# A nanobody against a GAF domain

Target sequence: MSMIAYIGFNFPIKRNEGDVEHEYEVDYVCPDAEHLNIVKQKHFTTPYIFEILQFANPIWELTDYNKAYSPHNYEKSKKNFLDLCHSLKELLPKGDICEIYICWDGEENEDLEVELKINLNDLQIEAIEIYEKCFIRVEN

Starting nanobody: QVQLVESGGGLVQAGGSLRLSCAASGFSIRRLVMYWYRQAPGKEREWVAAISITGGSAEYADSVKGRFTISRDNAKNTVYLQMNSLKPEDTAVYYCYVWKRSDYWGQGTQVTVSA

Predicted structure:
């Protein structure tokens, strides 16, 4: 089974913004309707929920374990997370937020186990670990 | 119910050391990133250090890097800041901080570094 990263916004995003080239391109897709409803009701305060597509090195490999035992993959995941953060900094109005929840497919209704807040203007990347059942509040 | 209480501040001569503690109650720190901030008189509160949920990684403000060490003891629900080679510029109120659905700040502990 695969891990899924859900993201919630206070505004509808324009998925066709991919017609305009961005330095930090991130793909968002509509989640399964059942899972969307669960995540919205259980974990998020934001109403517009999408799934973040991750291909090569997903952000949930950003861990101290991988830093020690798979450092090449750790560094790629760190770059992908920083790219996501830069994309979000361009997308979110100042003072707005988004929310991210990461879990295994089918575990959307389980309680979160890890939670953190990041500030896009003051990111302490070296102290951040991203695990399953991880909730992230992102502030701009 | 969520509470952070700092201790270990005081007056110390330049070049000296202090160890600050932040005891958490009403929640477990073990799955939370923990932070130290400081605020000098007349200045904005500034970030000092952050420690990962496992304690395996930490990040520091450039002004304290190499002199300060953040650590955690999850069994004691406590975070520490070891401050070495203290300078008068380190004089501030030091705050422990965590985000858990909301922002939580400690009351702060005064550190004064005399020349």
């Amino acid at each position: 089974m695969s891990m899924i990263a859900y993201i919630g916004f206070n505004f509808p995003i324009k998925r066709n913004e991919g017609d305009v080239e961005h330095e930090y391109e991130v793909d968002y897709v509509c989640p399964d309707a059942e899972h969307l409803n669960i995540v919205k009701q259980k974990h998020f305060t934001t109403p517009y929920i999408f799934e973040i597509l991750q291909f090569a090195n997903p952000i949930w490999e950003l861990t101290d374990y991988n830093k020690a035992y798979s450092p090449h993959n750790y560094e790629k995941s760190k770059k992908n997370f920083l790219d996501l953060c830069h994309s979000l900094k361009e997308l979110l109005p100042k003072g707005d937020i988004c929310e991210i929840y990461i879990c295994w497919d089918g575990e959307e209704n389980e309680d979160l186990e890890v939670e953190l807040k990041i500030n896009l203007n003051d990111l302490q990347i070296e102290a951040i670990e991203i695990y399953e059942k991880c909730f992230i509040r992102v502030e701009n | 119910q969520v509470q952070l209480v700092e201790s270990g501040g005081g007056l110390v001569q330049a070049g000296g050391s202090l160890r600050l503690s932040c005891a958490a109650s009403g929640f477990s720190i073990r799955r939370l990133v923990m932070y130290w901030y400081r605020q000098a008189p007349g200045k904005e509160r500034e970030w000092v250090a952050a420690i990962s949920i496992t304690g395996g990684s930490a990040e520091y403000a450039d002004s304290v890097k190499g002199r300060f060490t953040i650590s955690r003891d999850n069994a004691k629900n406590t975070v520490y800041l070891q401050m070495n080679s203290l300078k008068p510029e380190d004089t501030a109120v030091y705050y422990c901080y965590v985000w858990k659905r909301s922002d939580y700040w400690g009351q702060g502990t005064q550190v004064t570094v005399s020349a």

The target is the FOG: GAF domain protein from the Terrabacteria group, possibly one domain of a longer chain. The site includes strand residues Val114 to Lys117, Phe135 and Arg137, the loop and helix stretch from Asp122 to Tyr131, and helical Asp64 and Lys67. Numbering is sequential along each chain, including the nanobody, and every swap is in the binder.

All structures and binding outcomes here are computed, and none has been checked by experiment. Each variant is built on the running best, initially the starting nanobody, and compared with it.

## The CDR3 and CDR2 faces

What does Trp99Glu do in CDR3? The predicted effect is strongly negative. The tryptophan lies against target Glu115, Leu116, Lys117, Phe135 and Arg137, whereas the variant cannot be placed reliably. Glutamate probably cannot replace that broad ring, even with basic target residues nearby.

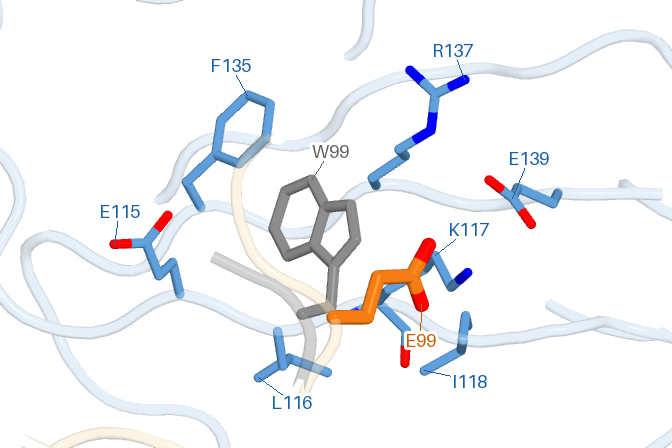
Trp99Glu laid onto the earlier pose near target Glu115, Lys117 and Phe135, with the old side chain gray, the new one orange and target residues blue. Only one of the repeated predictions is pictured each time, with dashes for its possible hydrogen bonds; a bond that most other predictions lack is treated as absent in the text.

How does Ile53Val/Glu59Gln/Lys100Trp fare? It is a much poorer predicted binder, with no dependable pose. In the original CDR2, Ile53 touches target Val114, Glu129 and Tyr131, and Glu59 hydrogen-bonds to the target backbone at Ile125 and Glu126. In CDR3, Lys100 pairs with target Glu115. Lost bulk or lost charge could each contribute.

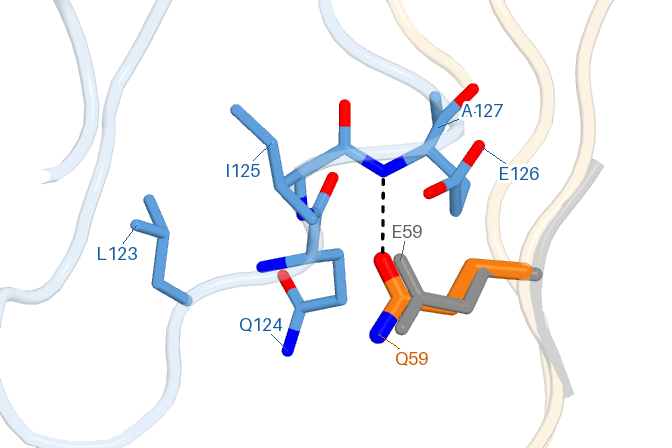
Glu59Gln beside target Gln124, Ile125 and Glu126.

What about Arg101Val in CDR3? The predicted effect is sharply negative, and the binding arrangement becomes uncertain. Arginine holds target Glu115 through both a salt bridge and a backbone hydrogen bond. Valine branches close to the main chain, which might hinder the loop shape that the backbone bond needs.

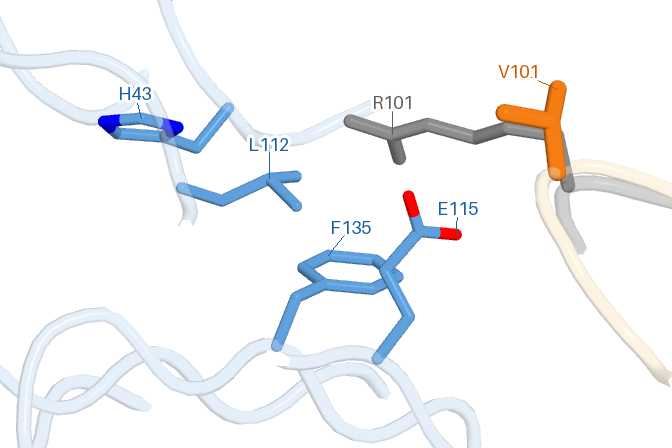
Arg101Val near target Glu115 and Phe135.

Does Glu59Asp in CDR2 matter? It gives a better predicted binder and becomes the running best. Like glutamate, aspartate rests against target Gln124 and Glu126 and hydrogen-bonds to the backbone of Ile125 and Glu126. The unchanged contacts do not explain the gain, though a shorter acid may hold them with less flexibility.

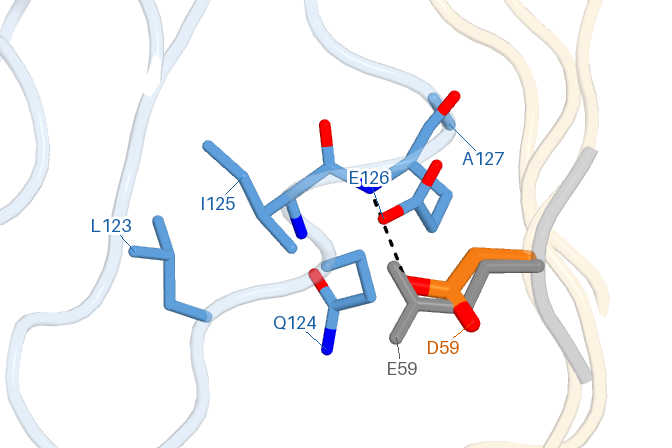
Glu59Asp beside target Gln124, Ile125 and Glu126.

What follows from Asp103Pro in CDR3? The predicted effect is strongly negative. Aspartate forms a salt bridge with target Lys117, while proline makes no lasting contact. Binder Trp99 also loses touch with target Phe135, suggesting that the acid helps position the loop.

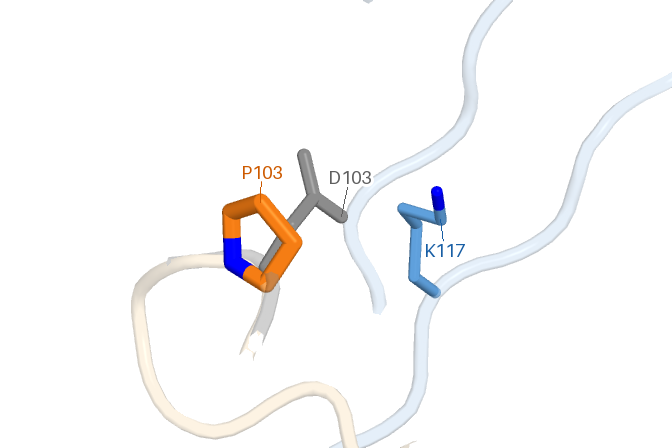
Asp103Pro near target Lys117.

## CDR2 and its neighbours

How does Ser57Lys perform in CDR2? This is a far poorer predicted binder. Serine hydrogen-bonds to target Asp64 and Lys67. Lysine instead lies along target Asp64 and Glu126 and bonds to Tyr74 and the Ile128 backbone, while binder Thr54 loses its backbone bond to target Glu129. Despite the nearby acids, a long basic chain seems to disturb a spot suited to a small hydroxyl.

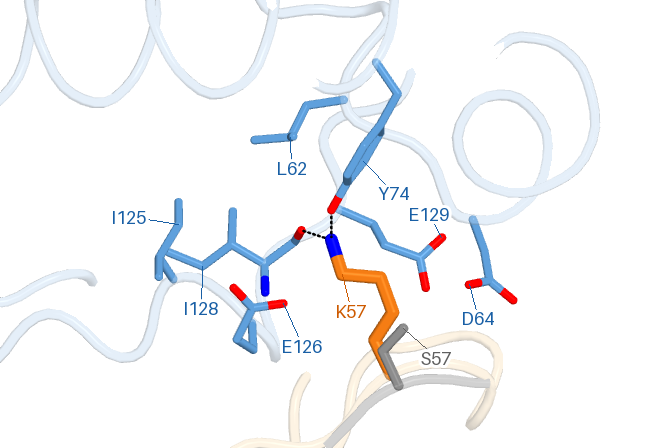
Ser57Lys among target Asp64, Tyr74, Glu126 and Ile128.

What does Arg31Phe/Gly56Leu/Ala58Leu bring? Its predicted effect is negative. In CDR1, phenylalanine gives up arginine's salt bridge with target Glu113 and only grazes the surface. The CDR2 leucines, like their predecessors, merely brush target Asp64 and Glu126. Binder Thr54 loses its backbone bond to target Glu129, and binder Arg101 its salt bridge with Glu115 and contact with Phe135. The added bulk apparently earns little in return.

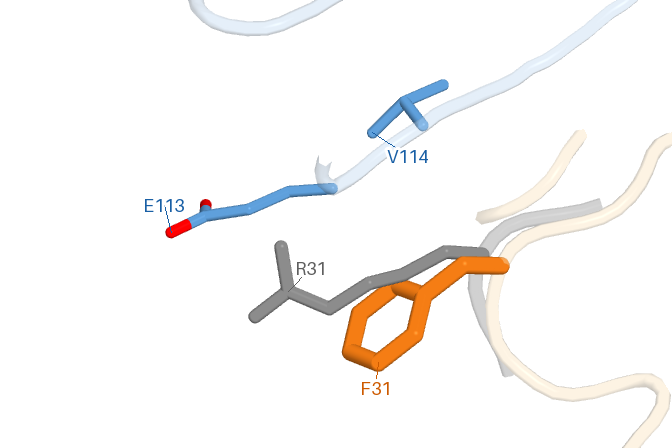
Arg31Phe near target Glu113 and Val114.

And Ile53Met in CDR2? The predicted effect is positive, making this the running best. Methionine keeps isoleucine's contacts with target Val114 and Tyr131 and trades Glu129 for Leu116. Its flexible chain plausibly fits this hydrophobic patch better. The gain comes even though binder Ser52 and Thr54 each lose a contact with target Glu129, and Arg101 loses its salt bridge with target Glu115.

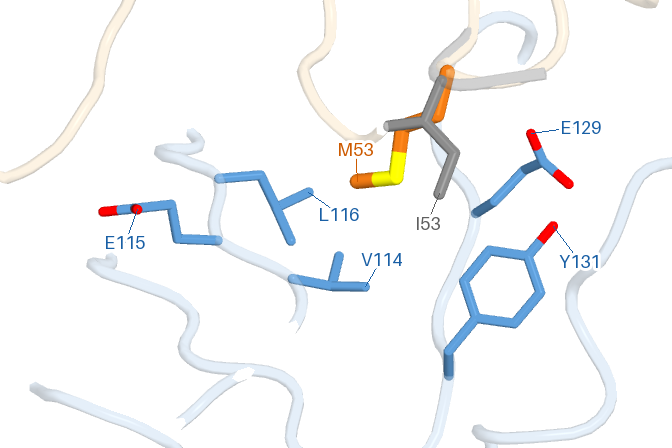
Ile53Met beside target Val114, Leu116 and Tyr131.

Where does Ala50Gly/Ser57Ala/Arg101His lead? It yields a much poorer predicted binder whose position is unresolved. The swaps remove the methyl group against target Gln124 and the hydroxyl that bonds to target Asp64 and Lys67. They also put a ring where the binder's backbone meets target Glu115. Their separate effects are unknown.

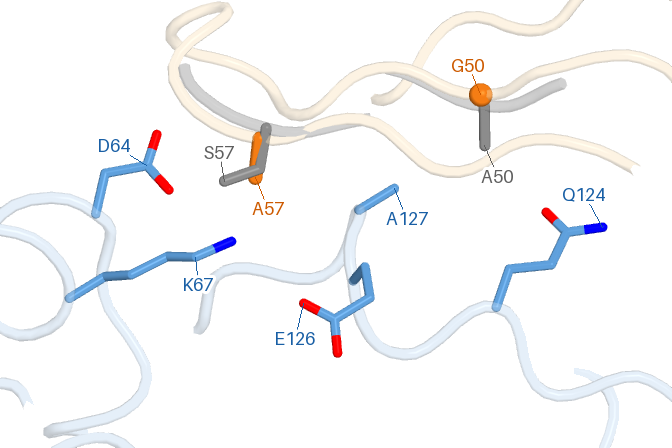
Ser57Ala and Ala50Gly near target Asp64, Lys67 and Gln124.

What happens with Arg30Ser/Val33Gln/Thr54Ser? The predicted effect is positive, and all three carry forward. In CDR1, position 30 has no steady partner either way, but Gln33 settles against target Ala127, which valine only skims. In CDR2, Ser54 preserves threonine's hydrogen bonds to target Asp64 and Glu129. Binder Arg31 also gains contact with target Val114. Closer CDR1 packing may help, though no swap is isolated.

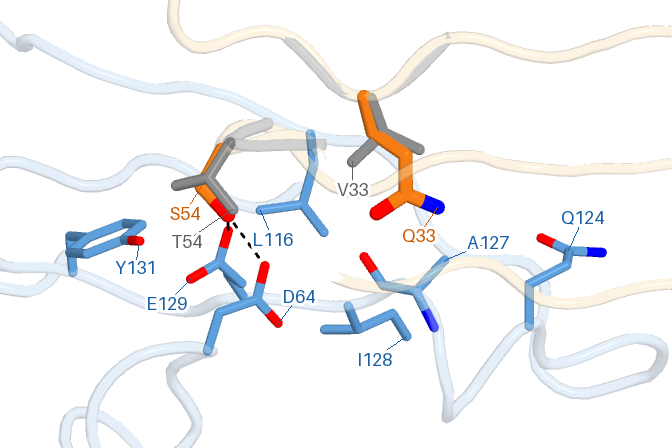
Thr54Ser and Val33Gln near target Asp64, Ala127 and Glu129.

## Across the three loops

How does Trp99Asp turn out in CDR3? It is a far poorer predicted binder, with no trustworthy placement. Aspartate is even smaller than glutamate and presumably leaves bare the target surface that tryptophan covers, from Glu115 and Lys117 across to Phe135 and Arg137.

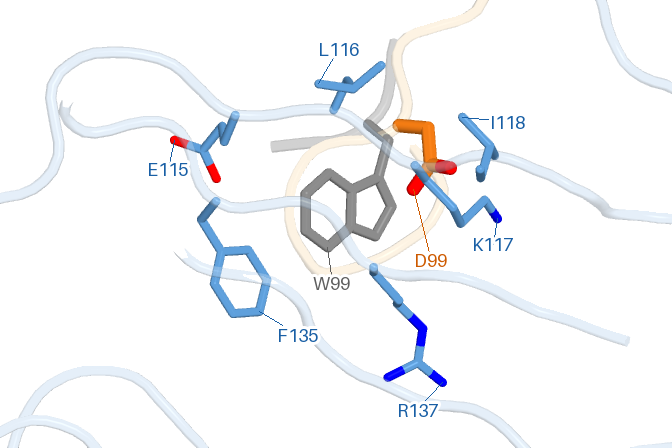
Trp99Asp laid onto the earlier pose near target Glu115, Lys117, Phe135 and Arg137.

What comes of Arg31Leu/Ile51Leu/Ser52Gly? The predicted effect is roughly neutral, so the running best stays. Leu31 in CDR1 keeps contact with target Val114 but drops the Glu113 salt bridge. In CDR2, position 51 remains marginal, and Gly52 gives up serine's bond to target Asp64 and most of its contact with Ala127 and Glu129. Binder Gly56 also loses a backbone bond to target Asp64, perhaps offset by a new one from Met53 to target Glu129.

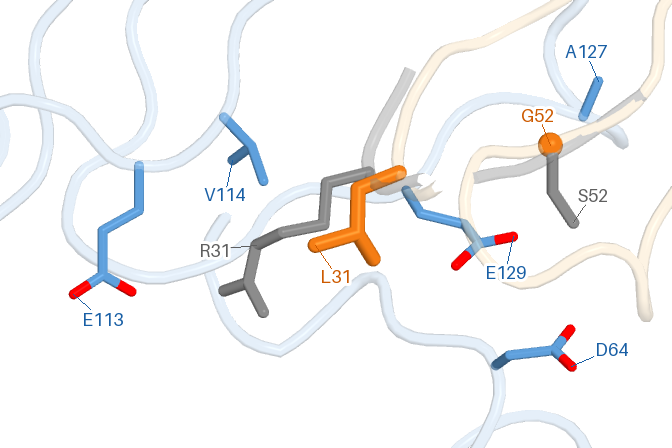
Ser52Gly and Arg31Leu near target Asp64, Glu113, Val114 and Glu129.

Does Leu32Gln/Arg101Gly/Ser102Arg change the picture? It is a better predicted binder and takes over as the running best. Position 32 in CDR1 still only brushes target Glu115, and position 102 in CDR3 still has no regular partner. Gly101 retains the backbone bond to target Glu115, so arginine is dispensable there in this setting. Glycine may ease the loop's shape, but the contacts leave the gain unexplained.

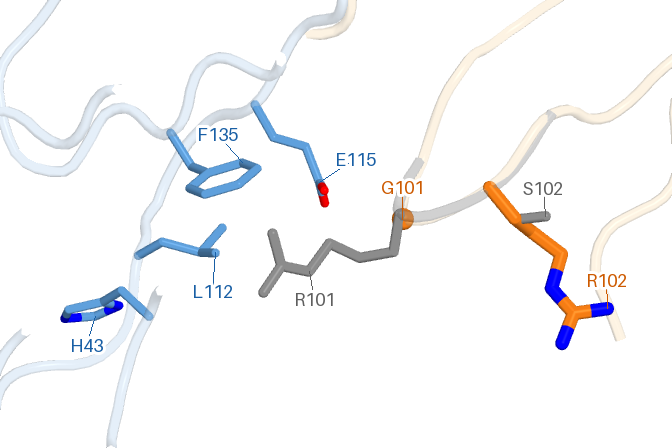
Arg101Gly and Ser102Arg near target Glu115 and Phe135.

What is the result of Ser52Glu/Asp59Glu/Tyr97Arg? The predicted effect is strongly negative, and no clear pose emerges. Glu52 brings an acid to where serine meets target Asp64 and Glu129. Arg97 brings a positive charge to where the CDR3 tyrosine bonds to target Lys117. Either could cause repulsion, and the variant also reverses the favorable shortening at position 59.

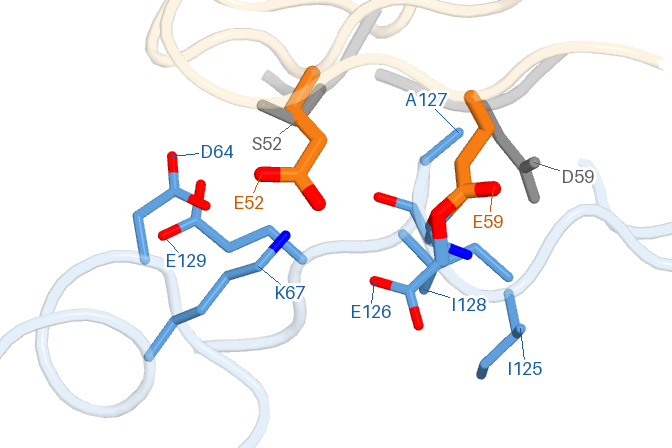
Asp59Glu and Ser52Glu near target Asp64, Glu126 and Glu129.

How about Tyr35Asn/Gly55Asp/Tyr97Asp? This variant is a poorer predicted binder. Positions 35 in CDR1 and 55 in CDR2 touch the target only lightly before and after. Asp97 loses tyrosine's bond to target Lys117, perhaps for lack of reach. Binder Gln33 trades target Ala127 for a hydrogen bond to Gln124, framework Trp47 gains target Asp122, and Lys100 loses its salt bridge with target Glu115.

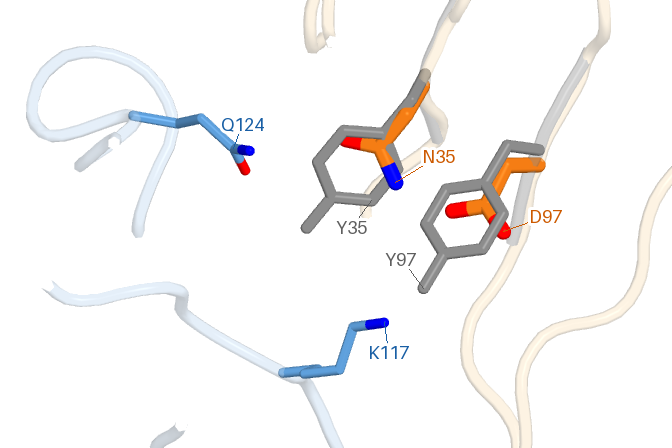
Tyr35Asn and Tyr97Asp near target Lys117 and Gln124.

What does Ser54Asp/Gly55Pro/Tyr97Ile do? Its predicted effect is heavily negative, leaving the pose in doubt. Asp54 replaces a hydroxyl bonded to target Asp64 and Glu129 with a like charge, Pro55 constrains the CDR2 turn, and Ile97 cannot offer tyrosine's bond to target Lys117. Any of these could be responsible.

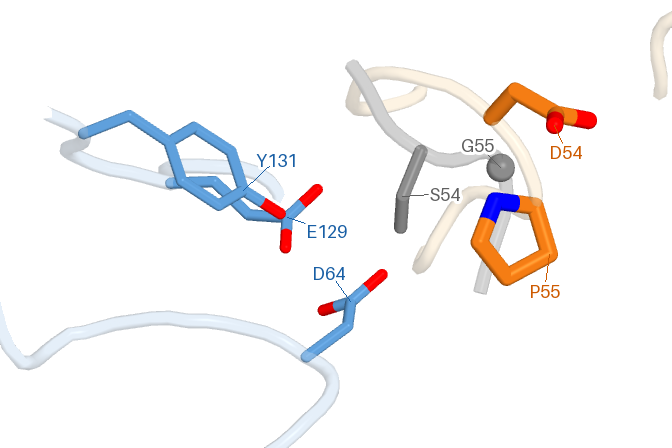
Ser54Asp and Gly55Pro near target Asp64, Glu129 and Tyr131.

How does Asp103Tyr fare in CDR3? It makes a much poorer predicted binder. The salt bridge with target Lys117 disappears, and tyrosine finds no stable partner. Binder Trp99 and Lys100 lose their contacts with target Glu115, as does Arg31 with target Val114. As with proline, removing the acid seems to loosen the surrounding interface.

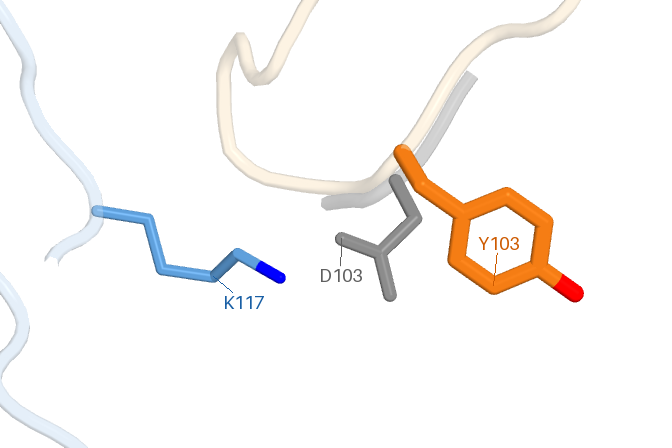
Asp103Tyr near target Lys117.

## The assembled interface

The best design overall carries Arg30Ser/Leu32Gln/Val33Gln/Ile53Met/Thr54Ser/Glu59Asp/Arg101Gly/Ser102Arg. It is a far better predicted binder than the start, and its interface is modelled with confidence.

Final nanobody: QVQLVESGGGLVQAGGSLRLSCAASGFSISRQQMYWYRQAPGKEREWVAAISMSGGSADYADSVKGRFTISRDNAKNTVYLQMNSLKPEDTAVYYCYVWKGRDYWGQGTQVTVSA

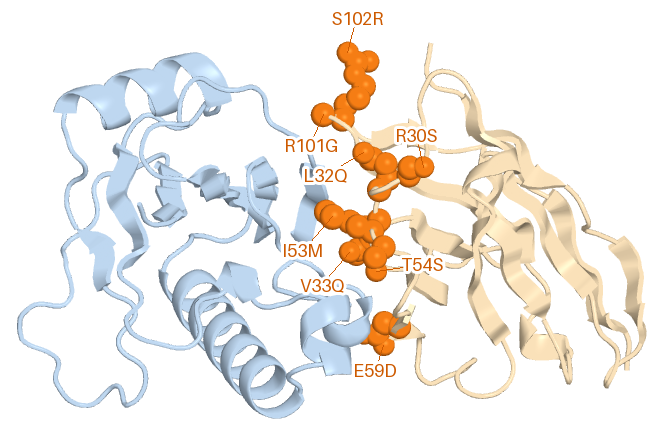
The whole final complex, with the target pale blue, the binder pale orange and side chains that differ from the start as orange spheres.

## What the target wants

In CDR3, the predictions favor a broad aromatic ring at Trp99, covering target Glu115 to Lys117, Phe135 and Arg137, and an acid at Asp103 facing target Lys117. Binder Tyr97 and Lys100 add bonds to target Lys117 and Glu115, although neither is changed alone. Position 101 works through its backbone and accepts glycine.

In CDR2, they favor flexible, hydrophobic Met53 against target Val114, Leu116 and Tyr131, and short, acidic Asp59 against the target backbone at Ile125 and Glu126. Small hydroxyl side chains at binder positions 54 and 57 suit target Asp64, Lys67 and Glu129, while position 52 appears more forgiving. Binder Arg31, Gln33, Trp47 and Ala50 provide supporting contact.

The predictions argue against acids at binder position 99, valine at 101, lysine at 57, and proline or tyrosine at 103. Acids at 52 or 54 also look unfavorable, though that evidence comes only from combined swaps.